# Where a nanobody meets a bacterial C2H2-type domain

The nanobody in this design run covers a compact patch on its target, where a helix, a stretch of strand and a nearby loop come together. The patch is mixed: greasy side chains sit beside polar ones, with an acidic residue close by. A binder therefore has to fill space in some places and satisfy charge or hydrogen bonds in others.

The target is a C2H2-type domain-containing protein from Nitrospirota, a phylum of bacteria, and the sequence below may be only one domain of it. The binder is a nanobody, a single antibody domain that makes contact mainly through three loops, CDR1, CDR2 and CDR3. Every structure and binding effect described here was computed, not measured in a laboratory, so whether any of these designs really binds is unknown.

Target sequence: MTQIIRSGAFLQQCWSVHPLCVQIKRMAGDRTLVLICTSCKSAHHLALGMVTPQESAAQAPTGSAAGGAADRGAALLTDCVARHQAALTLRDMDVFQDLVRFRCAECRRHYEVTVSSFETHQR

Starting nanobody sequence: EVQLVESGGGLVQAGESLRLSCAASGSTSSILFTGWYRQPPGKQREGVAAISSVGVLFYAESVKGRFAISKANAKNTVYLQMNSLRPEDTAVYYCKVKTADRPYWGQGTQVTVSS

Predicted complex (target, then binder):
């Protein structure tokens, strides 16, 4: 029986308990990132909001205007998932703001991603 | 169908401590995450501390080492111990729970720290 969970709390708990089991699987459809957890046997569908590539030298966001920049950041992450999936890892989550942070070891780029909605499918 | 009641707020001087309580009732077994958020005067609400249903703790960087979150499962109550309080900790503090379907919020309790 497939259970559908629309709260981000399940991914947050899954990441907290067994972070090494959480893997980036693919980009699906129009800006939906799919993660899997091999321990919980769950698929987490994250609808991407703003995708901010960062961490060349910046610590705090400068607050730069980014109306159309979300599409560019999402495009960069999508390309990274397609070309460097094995090098892309989930590094951190901000459970209070529904933010997730990834790093690609090939591009040496970090991504800070707001998640506009979560959908977890557990079998 | 989860109700939350915060308590323990008040006026204190800088350097003092307060303990906030969030008592949950209703369908409490469905709770996956309980967190404290605060809204300082004129600012957006921000996360403070949280505890998962399996006991994993989360803290905002600004409160690490000063605040401690804990849970008393027998009382369905989550506590926020706030030590070494500063005037910038002044805010309305809200309890939030996340269930599988939706979040629930408490009414808020005022904490005011005078210098």
């Amino acid at each position: 029986m497939t259970q559908i969970i629309r709260s981000g709390a399940f991914l947050q708990q899954c990441w907290s308990v067994h972070p090494l089991c959480v893997q980036i699987k693919r980009m699906a459809g129009d800006r939906t990132l799919v993660l899997i957890c091999t321990s919980c046997k769950s698929a987490h569908h994250l609808a991407l909001g703003m995708v901010t590539p960062q961490e060349s030298a910046a610590q705090a966001p400068t607050g730069s205007a980014a109306g159309g920049a979300a599409d560019r950041g999402a495009a960069l992450l999508t390309d990274c998932v397609a070309r460097h999936q094995a090098a892309l890892t989930l590094r951190d989550m901000d459970v209070f703001q529904d933010l997730v942070r990834f790093r690609c070891a090939e591009c040496r780029r970090h991504y800070e991603v707001t998640v506009s909605s979560f959908e977890t499918h557990q079998r | 169908e989860v109700q939350l009641v915060e308590s323990g707020g008040g006026l204190v001087q800088a350097g003092e401590s307060l303990r906030l309580s969030c008592a949950a009732s209703g369908s409490t077994s469905s709770i996956l995450f309980t967190g404290w958020y605060r809204q300082p005067p004129g600012k957006q609400r921000e996360g403070v501390a949280a505890i998962s249903s399996v006991g994993v703790l989360f803290y905002a960087e600004s409160v690490k080492g000063r605040f401690a979150i804990s849970k008393a499962n027998a009382k369905n109550t989550v506590y926020l111990q706030m030590n070494s309080l500063r005037p910038e900790d002044t805010a309305v503090y809200y309890c939030k729970v996340k269930t599988a379907d939706r979040p629930y919020w408490g009414q808020g309790t005022q904490v005011t720290v005078s210098s």

Residues are numbered sequentially along each chain, not by an antibody scheme. In the starting model, the nanobody's Phe33 packed against target Val95, while its Tyr37, Ala50 and Phe58 gathered around target Phe96. Ser53 and Val54 met Gln13 on the target helix, and Val56 sat against Ser16. Lys98 had the richest set of contacts: packing on Ala9, hydrogen bonds to Gln12 and to the backbone of Val95, and a salt bridge with Asp98.

Each step below tried one change on the running best, the best-ranked design up to that point.

## CDR3 and CDR1 beside the target strand

Step 1 exchanged a small CDR3 side chain for a longer, polar one: Ala100Gln. Think of Ala100Gln as a neutral change for predicted binding, about level with the starting design. Ala100 had made only light contact with target Ile5, Arg6 and Ser7. In the new model, Gln100 shared backbone-to-backbone hydrogen bonds with Arg6 and Ser7. Such bonds don't depend directly on the side chain, which may be why the swap mattered little. The starting design stayed the running best.

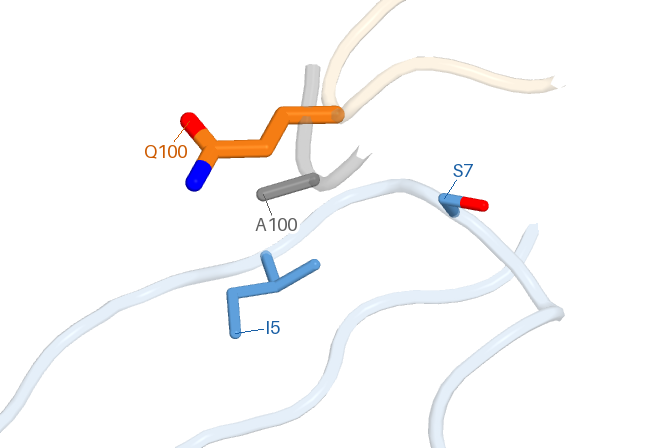
Close-up of Ala100Gln, with the old side chain in gray, the new one in orange and the target's Ile5 and Ser7 in blue. Here and below, any dashes link polar atoms that lie close in one sampled model; the description keeps to bonds found in a majority of the models.

Step 2 turned to CDR1 and replaced an aromatic residue with a small polar one: Phe33Thr. Looked at Phe33Thr next, and the predicted call was that it did about nothing to binding. Phe33 had packed on target Val95, whereas Thr33 only grazed Ala9. Elsewhere, the binder's Ala100 now packed on Ile5, which may have made up for the lost aromatic contact. The starting design was kept.

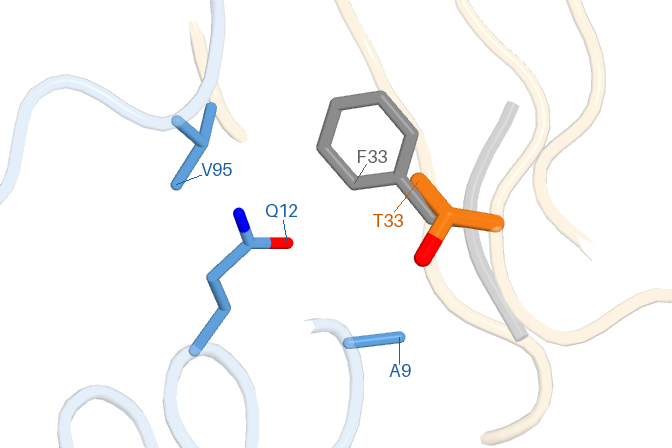
Close-up of Phe33Thr on the binder, near the target's Ala9, Gln12 and Val95.

## CDR2 over the helix and Phe96

Step 3 put a large aromatic residue at a CDR2 position facing the target helix: Val56Tyr. Here's the takeaway for Val56Tyr: predicted binding held roughly steady. Val56 had packed on target Ser16. Tyr56 kept that packing and added a side-chain hydrogen bond to the backbone of Ser16, while the binder's Ala100 gained packing on Ile5. The contacts don't explain why these additions brought no predicted gain. The starting design remained in place.

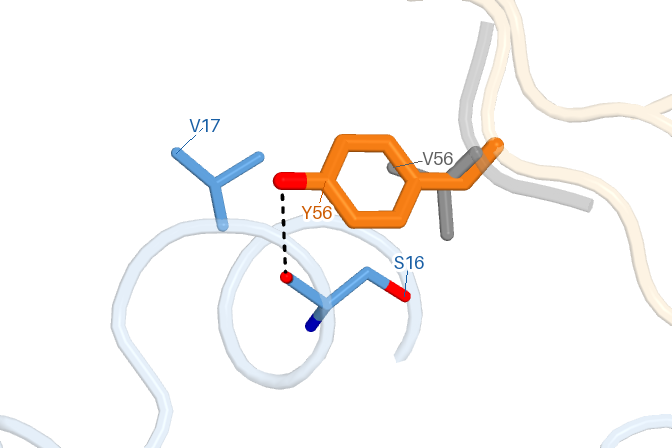
Close-up of Val56Tyr on the binder, facing the target's Ser16 and Val17.

Step 4 exchanged one aromatic residue for a larger one in CDR2: Phe58Trp. If the binder took on Phe58Trp, its engagement with the target was expected to be greatly enhanced. Phe58 had packed on target Val95 and Phe96. Trp58 held both contacts and added a hydrogen bond to Ser16. A likely reason is that tryptophan offers a larger aromatic surface along with a polar group that phenylalanine lacks. Phe58Trp was carried forward, making this design the new running best.

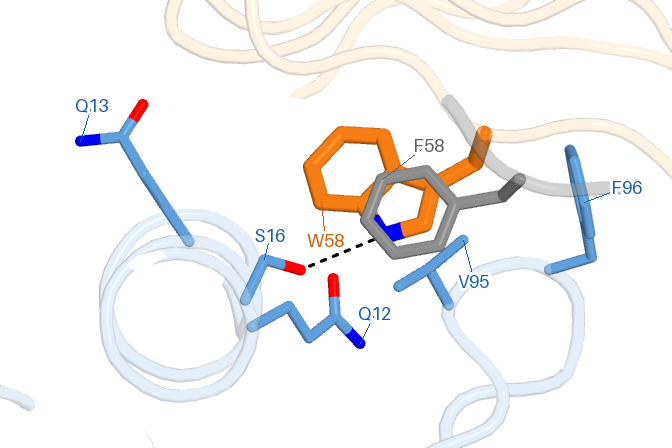
Close-up of Phe58Trp on the binder, with the target's Gln12, Gln13, Ser16, Val95 and Phe96.

Step 5 introduced a slightly bulkier, polar side chain nearby in CDR2: Ala50Thr. Ala50Thr on the binder: predicted binding far down vs. the running best. Ala50 had packed on target Phe96. With Thr50, the model gave no dependable placement of the nanobody, so there were no new contacts to interpret. Threonine's extra bulk and its hydroxyl group may both suit this spot beside an aromatic ring poorly. The change was dropped, and the Trp58 design stayed in front.

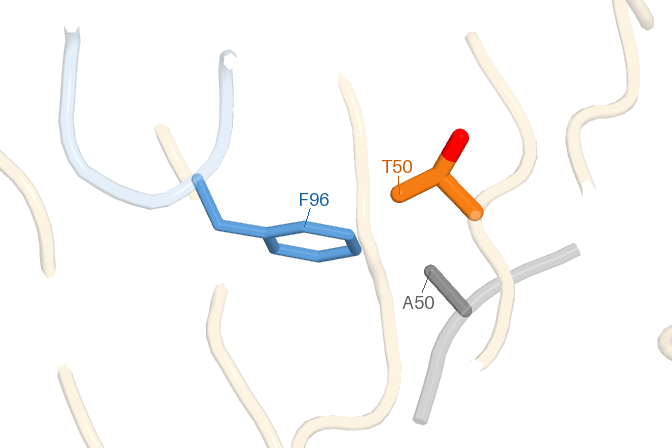
Close-up of Ala50Thr on the binder, beside the target's Phe96.

## CDR3 and CDR1 around Ala9 and Asp98

Step 6 replaced a long, positively charged CDR3 residue with a compact greasy one: Lys98Val. If I had to sum up Lys98Val in two words, they'd be "far worse", as a prediction. Lys98 had packed on target Ala9, bonded to Gln12 and to the backbone of Val95, and paired with the acidic Asp98. Valine can offer neither the charge nor the side-chain hydrogen bonds. The predicted complex lost its well-defined arrangement, and the change was not kept.

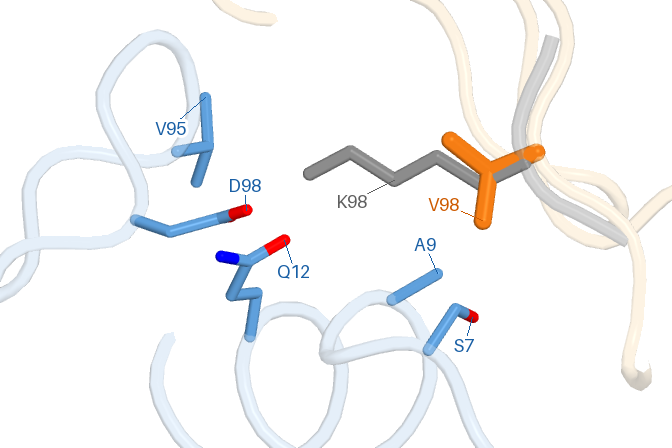
Lys98Val laid onto the earlier design's pose, with the target's Ser7, Ala9, Gln12, Val95 and Asp98.

Step 7 reversed the charge at the same binder position: Lys98Asp. Think of Lys98Asp as a severe downgrade to predicted binding. The same lysine contacts were at stake, including the salt bridge to target Asp98. An aspartate here would bring a negative charge toward another negative charge, so repulsion is a plausible cause. The model could not place this variant with confidence either, and the running best was unchanged.

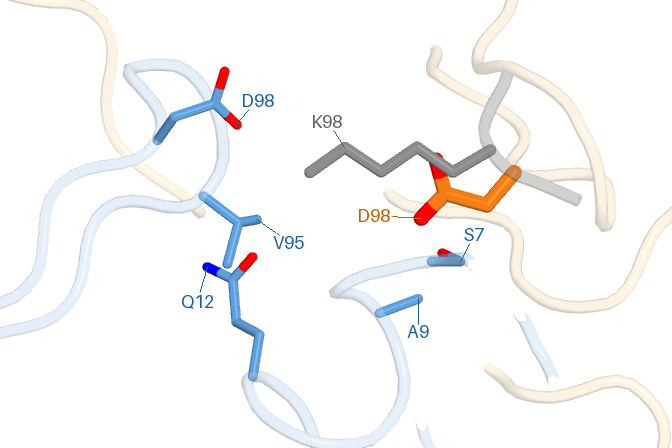
Close-up of Lys98Asp on the binder, with the target's Ser7, Ala9, Gln12, Val95 and Asp98.

Step 8 moved to CDR1, exchanging a greasy side chain for a smaller polar one: Leu32Thr. Looked at Leu32Thr, and the predicted call was that it strongly reduces binding. Leu32 had made only light contact with target Ile5, Ser7 and Ala9, so the size of the drop is hard to read from its contacts alone. The loss of greasy surface may have contributed. No trustworthy arrangement emerged for Thr32, and Leu32 was retained.

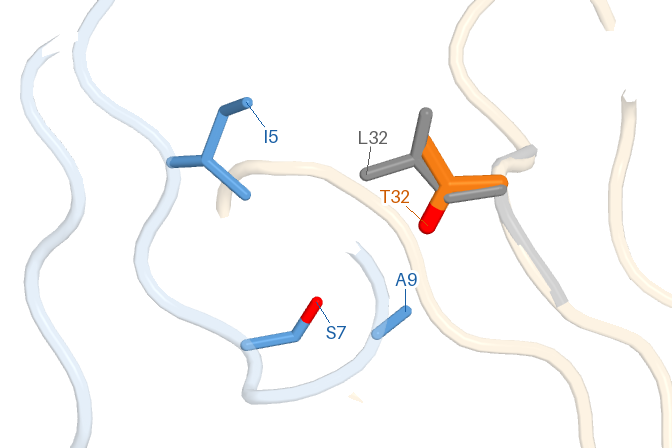
Leu32Thr laid onto the earlier design's pose, with the target's Ile5, Ser7 and Ala9.

Step 9 tried a polar but uncharged residue in place of the CDR3 lysine: Lys98Asn. Here's the takeaway for Lys98Asn: predicted binding deteriorated sharply. Asparagine can still form hydrogen bonds, but it is shorter than lysine and has no positive charge to pair with target Asp98. That missing charge is a reasonable suspect. Once more the modelled interface was too uncertain to yield contacts, and Lys98 stayed.

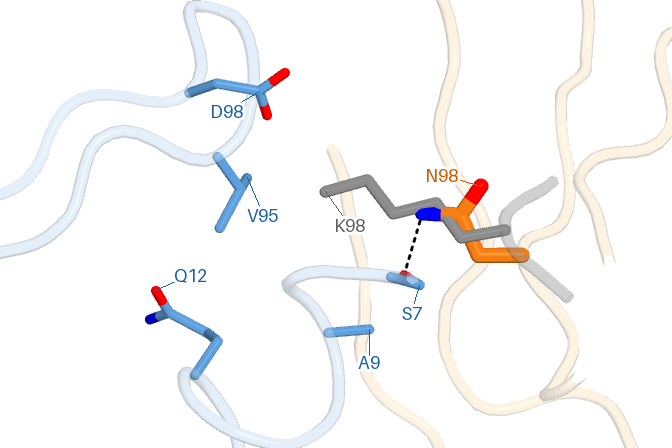
Close-up of Lys98Asn on the binder, with the target's Ser7, Ala9, Gln12, Val95 and Asp98.

## CDR3 from the strand to the acidic residue

Step 10 returned to the small CDR3 residue beside the target strand and gave it a long, greasy side chain: Ala100Met. If the binder took on Ala100Met, its engagement with the target was predicted to be enhanced. In the running best, Ala100 packed on target Ile5 and shared a backbone-to-backbone hydrogen bond with Arg6. Met100 kept both and extended the packing to Gln3. The added greasy surface probably helped. Ala100Met was carried forward alongside Phe58Trp, setting a new running best.

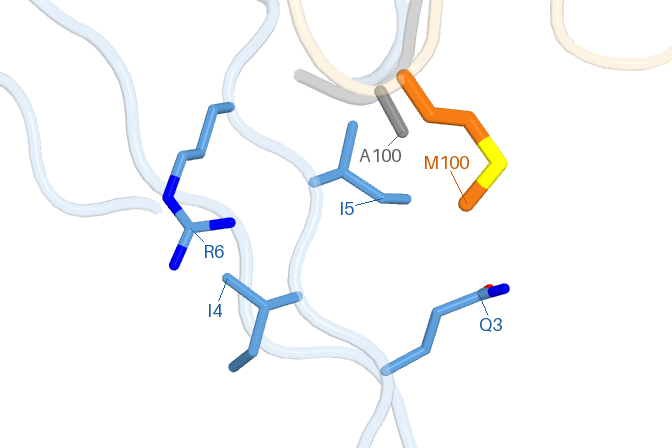
Close-up of Ala100Met on the binder, with the target's Gln3, Ile4, Ile5 and Arg6.

Step 11 repeated an earlier change, now with Met100 in place: Lys98Asn. Lys98Asn on the binder: predicted binding far down vs. the running best. Lys98 still had its full set of contacts with target Ala9, Gln12, Val95 and Asp98 before the swap. As before, no reliable arrangement came with asparagine. The loss of positive charge remains a fitting explanation, and the new methionine did not make up for it. The running best was left alone.

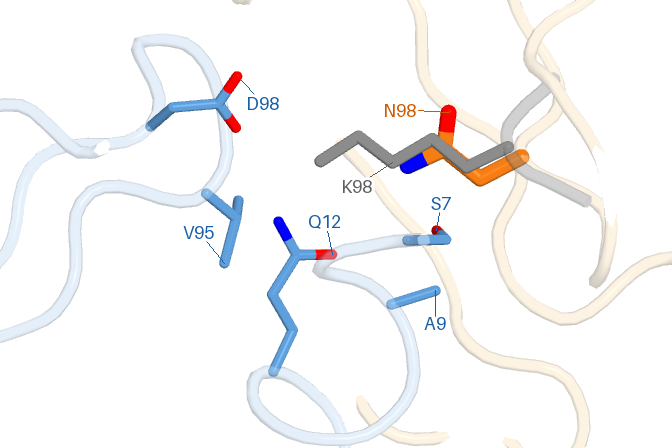
Close-up of Lys98Asn in the Met100 design, with the target's Ser7, Ala9, Gln12, Val95 and Asp98.

## CDR2 and CDR1 on the improved background

Step 12 put the original aromatic residue back into CDR2: Trp58Phe. If I had to sum up Trp58Phe in two words, they'd be "much worse", by prediction. Trp58 had packed on target Val95 and Phe96. Phe58 packed on both and on Ser16 as well, so a simple list of contacts does not account for the drop. Phenylalanine's smaller aromatic surface may be part of it. Trp58 was kept.

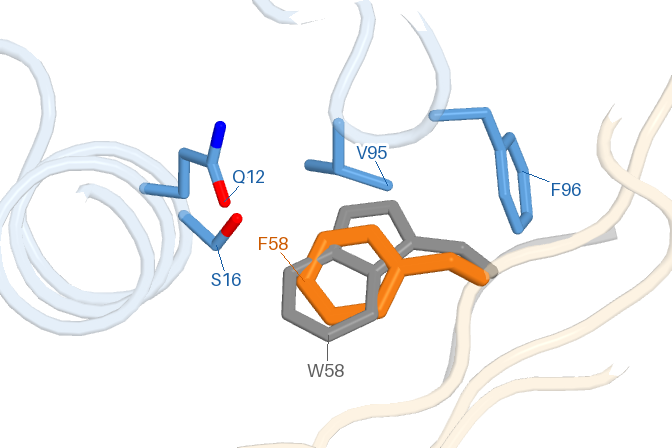
Close-up of Trp58Phe on the binder, with the target's Gln12, Ser16, Val95 and Phe96.

Step 13 exchanged a branched greasy residue in CDR1 for an aromatic one: Leu32Phe. Think of Leu32Phe as a downgrade to predicted binding, plain but not among the drastic ones. Leu32 had packed on target Ala9, and Phe32 packed on Ile5 instead. Both side chains are greasy, so the larger ring may simply fit less well beside Ala9. Leu32 stayed in the running best.

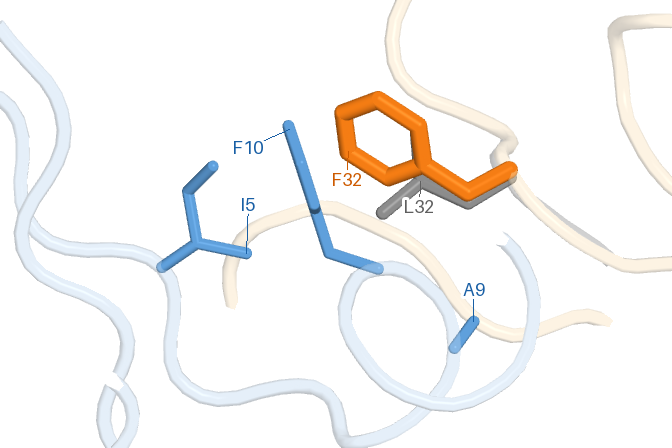
Close-up of Leu32Phe on the binder, with the target's Ile5, Ala9 and Phe10.

Step 14 placed a negative charge in CDR2, facing the target helix: Val56Asp. Looked at Val56Asp, and the predicted call was a large reduction in binding. Val56 had only brushed target Ser16 and Val17. Asp56 packed on Ser16, but the binder's Ser52 lost its hydrogen bond to Gln13. That loss, together with a charge placed near greasy Val17, may explain the result. The change was rejected.

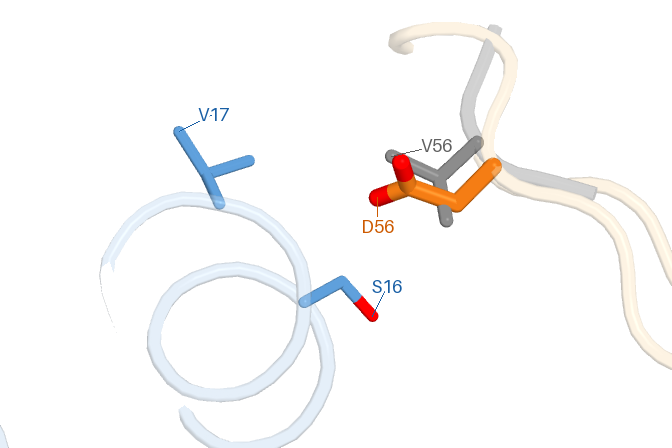
Close-up of Val56Asp on the binder, facing the target's Ser16 and Val17.

Step 15 removed the side chain at that position altogether: Val56Gly. Here's the takeaway for Val56Gly: predicted binding deteriorated greatly. Val56's light touch on target Ser16 and Val17 disappeared, and Gly56 made no lasting contact of its own. Losing so light a contact seems too small a cause for so large a drop. Glycine also makes a loop more flexible, which may have added to the cost. Val56 remained.

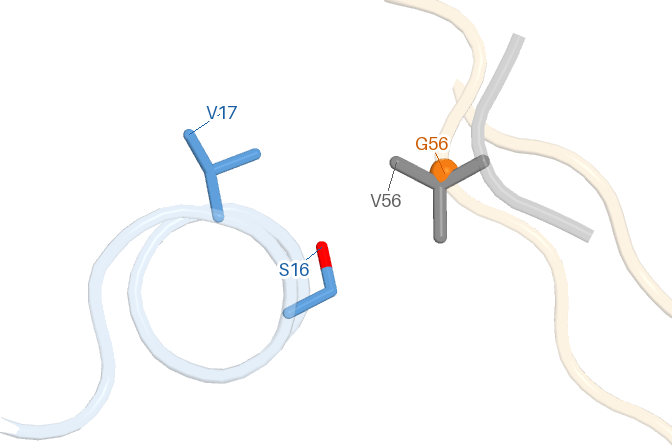
Close-up of Val56Gly on the binder, facing the target's Ser16 and Val17.

## CDR3 and CDR1 at the strand and loop

Step 16 swapped the long CDR3 side chain for a short polar one: Met100Ser. If the binder took on Met100Ser, its engagement with the target was expected to be badly impaired. Met100 had packed on target Gln3 and Ile5 and shared a backbone-to-backbone hydrogen bond with Arg6. Serine is too small and polar to replace that greasy packing, a likely factor here. The model found no convincing arrangement for the variant, and Met100 was kept.

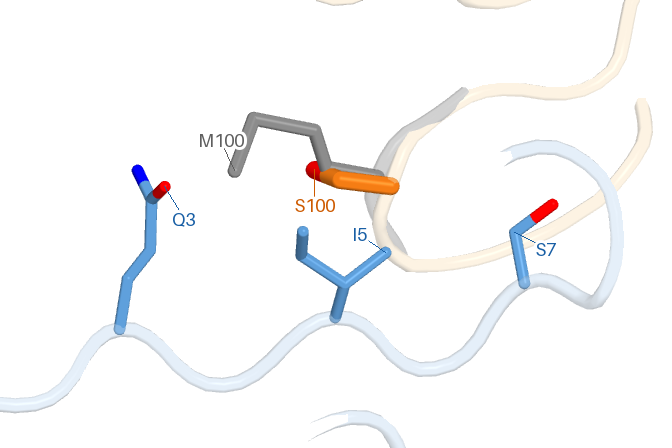
Met100Ser laid onto the earlier design's pose, with the target's Gln3, Ile5 and Ser7.

Step 17 exchanged an aromatic CDR1 residue for a branched greasy one: Phe33Leu. Phe33Leu on the binder: predicted binding up vs. the running best. Phe33 had packed on target Val95 alone, while Leu33 packed on both Ala9 and Val95. A compact, flexible greasy side chain may suit these two small neighbors better than a flat ring. Phe33Leu joined Phe58Trp and Ala100Met in a new running best.

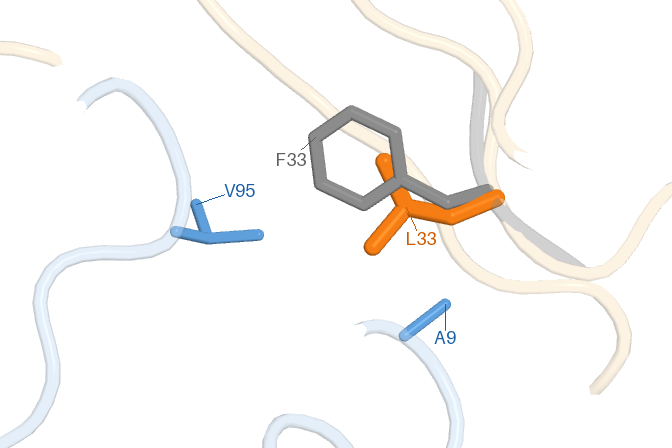
Close-up of Phe33Leu on the binder, with the target's Ala9 and Val95.

Step 18 lengthened an acidic CDR3 side chain without altering its charge: Asp101Glu. If I had to sum up Asp101Glu in a word, it'd be "neutral", as a prediction. Asp101 had only skimmed target Arg6, and Glu101 did the same. With charge and contact both preserved, a flat result makes sense. Asp101 was kept.

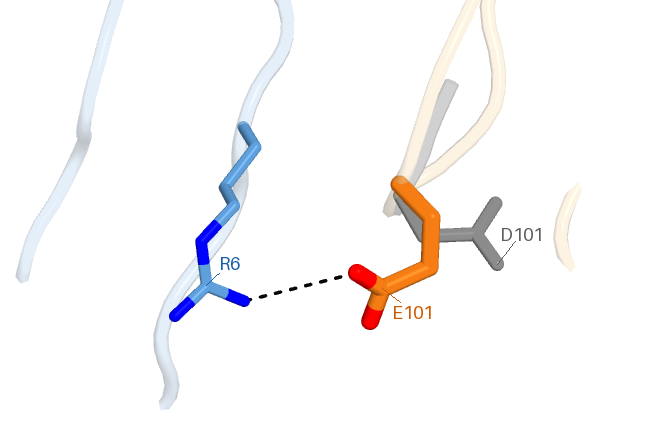
Close-up of Asp101Glu on the binder, near the target's Arg6.

## The finished interface and what this target wants

The best design overall was the one reached at step 17, which carries Phe58Trp, Ala100Met and Phe33Leu. It was predicted to bind far better than the starting nanobody.

Final nanobody sequence: EVQLVESGGGLVQAGESLRLSCAASGSTSSILLTGWYRQPPGKQREGVAAISSVGVLWYAESVKGRFAISKANAKNTVYLQMNSLRPEDTAVYYCKVKTMDRPYWGQGTQVTVSS

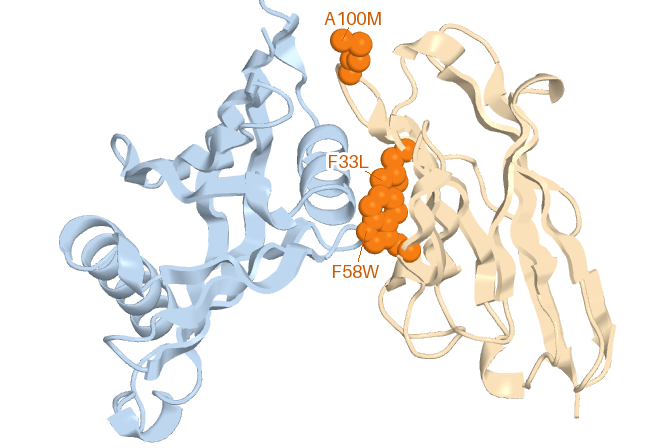
The whole final complex, with the target in pale blue, the binder in pale orange and the side chains that differ from the start as orange spheres.

The predictions favor a positively charged anchor at binder position 98. Lysine there reaches Ala9, Gln12, Val95 and Asp98 on the target, and valine, aspartate and asparagine were all predicted to be far worse. Losing the positive charge is what those three share, though arginine was never tried.

Around target Val95 and Phe96, they favor tryptophan at position 58, which outranked phenylalanine in both directions of the swap. Small Ala50 beside Phe96 also looks worth keeping, although threonine was the only alternative tested.

Along the target strand, position 100 seems to want a long, greasy side chain. Methionine beat alanine and serine fell far behind methionine, while glutamine merely matched alanine in the starting design. In CDR1, leucine was favored at both 32 and 33. Position 32 tolerated neither threonine nor phenylalanine, while position 33 looked more forgiving, since threonine was about neutral there in the starting design.

Position 56 calls for more caution. Tyrosine was neutral at the start, whereas aspartate and glycine were far worse in a later background, so a side chain with some bulk and no negative charge looks safest. Asp101 appears free to become glutamate.

Overall, the predictions favor greasy or aromatic bulk against the strand and around Val95 and Phe96, and a positive charge facing Asp98. They advise against giving up that charge, trimming the side chain at position 100, or placing a negative charge at position 56 or 98.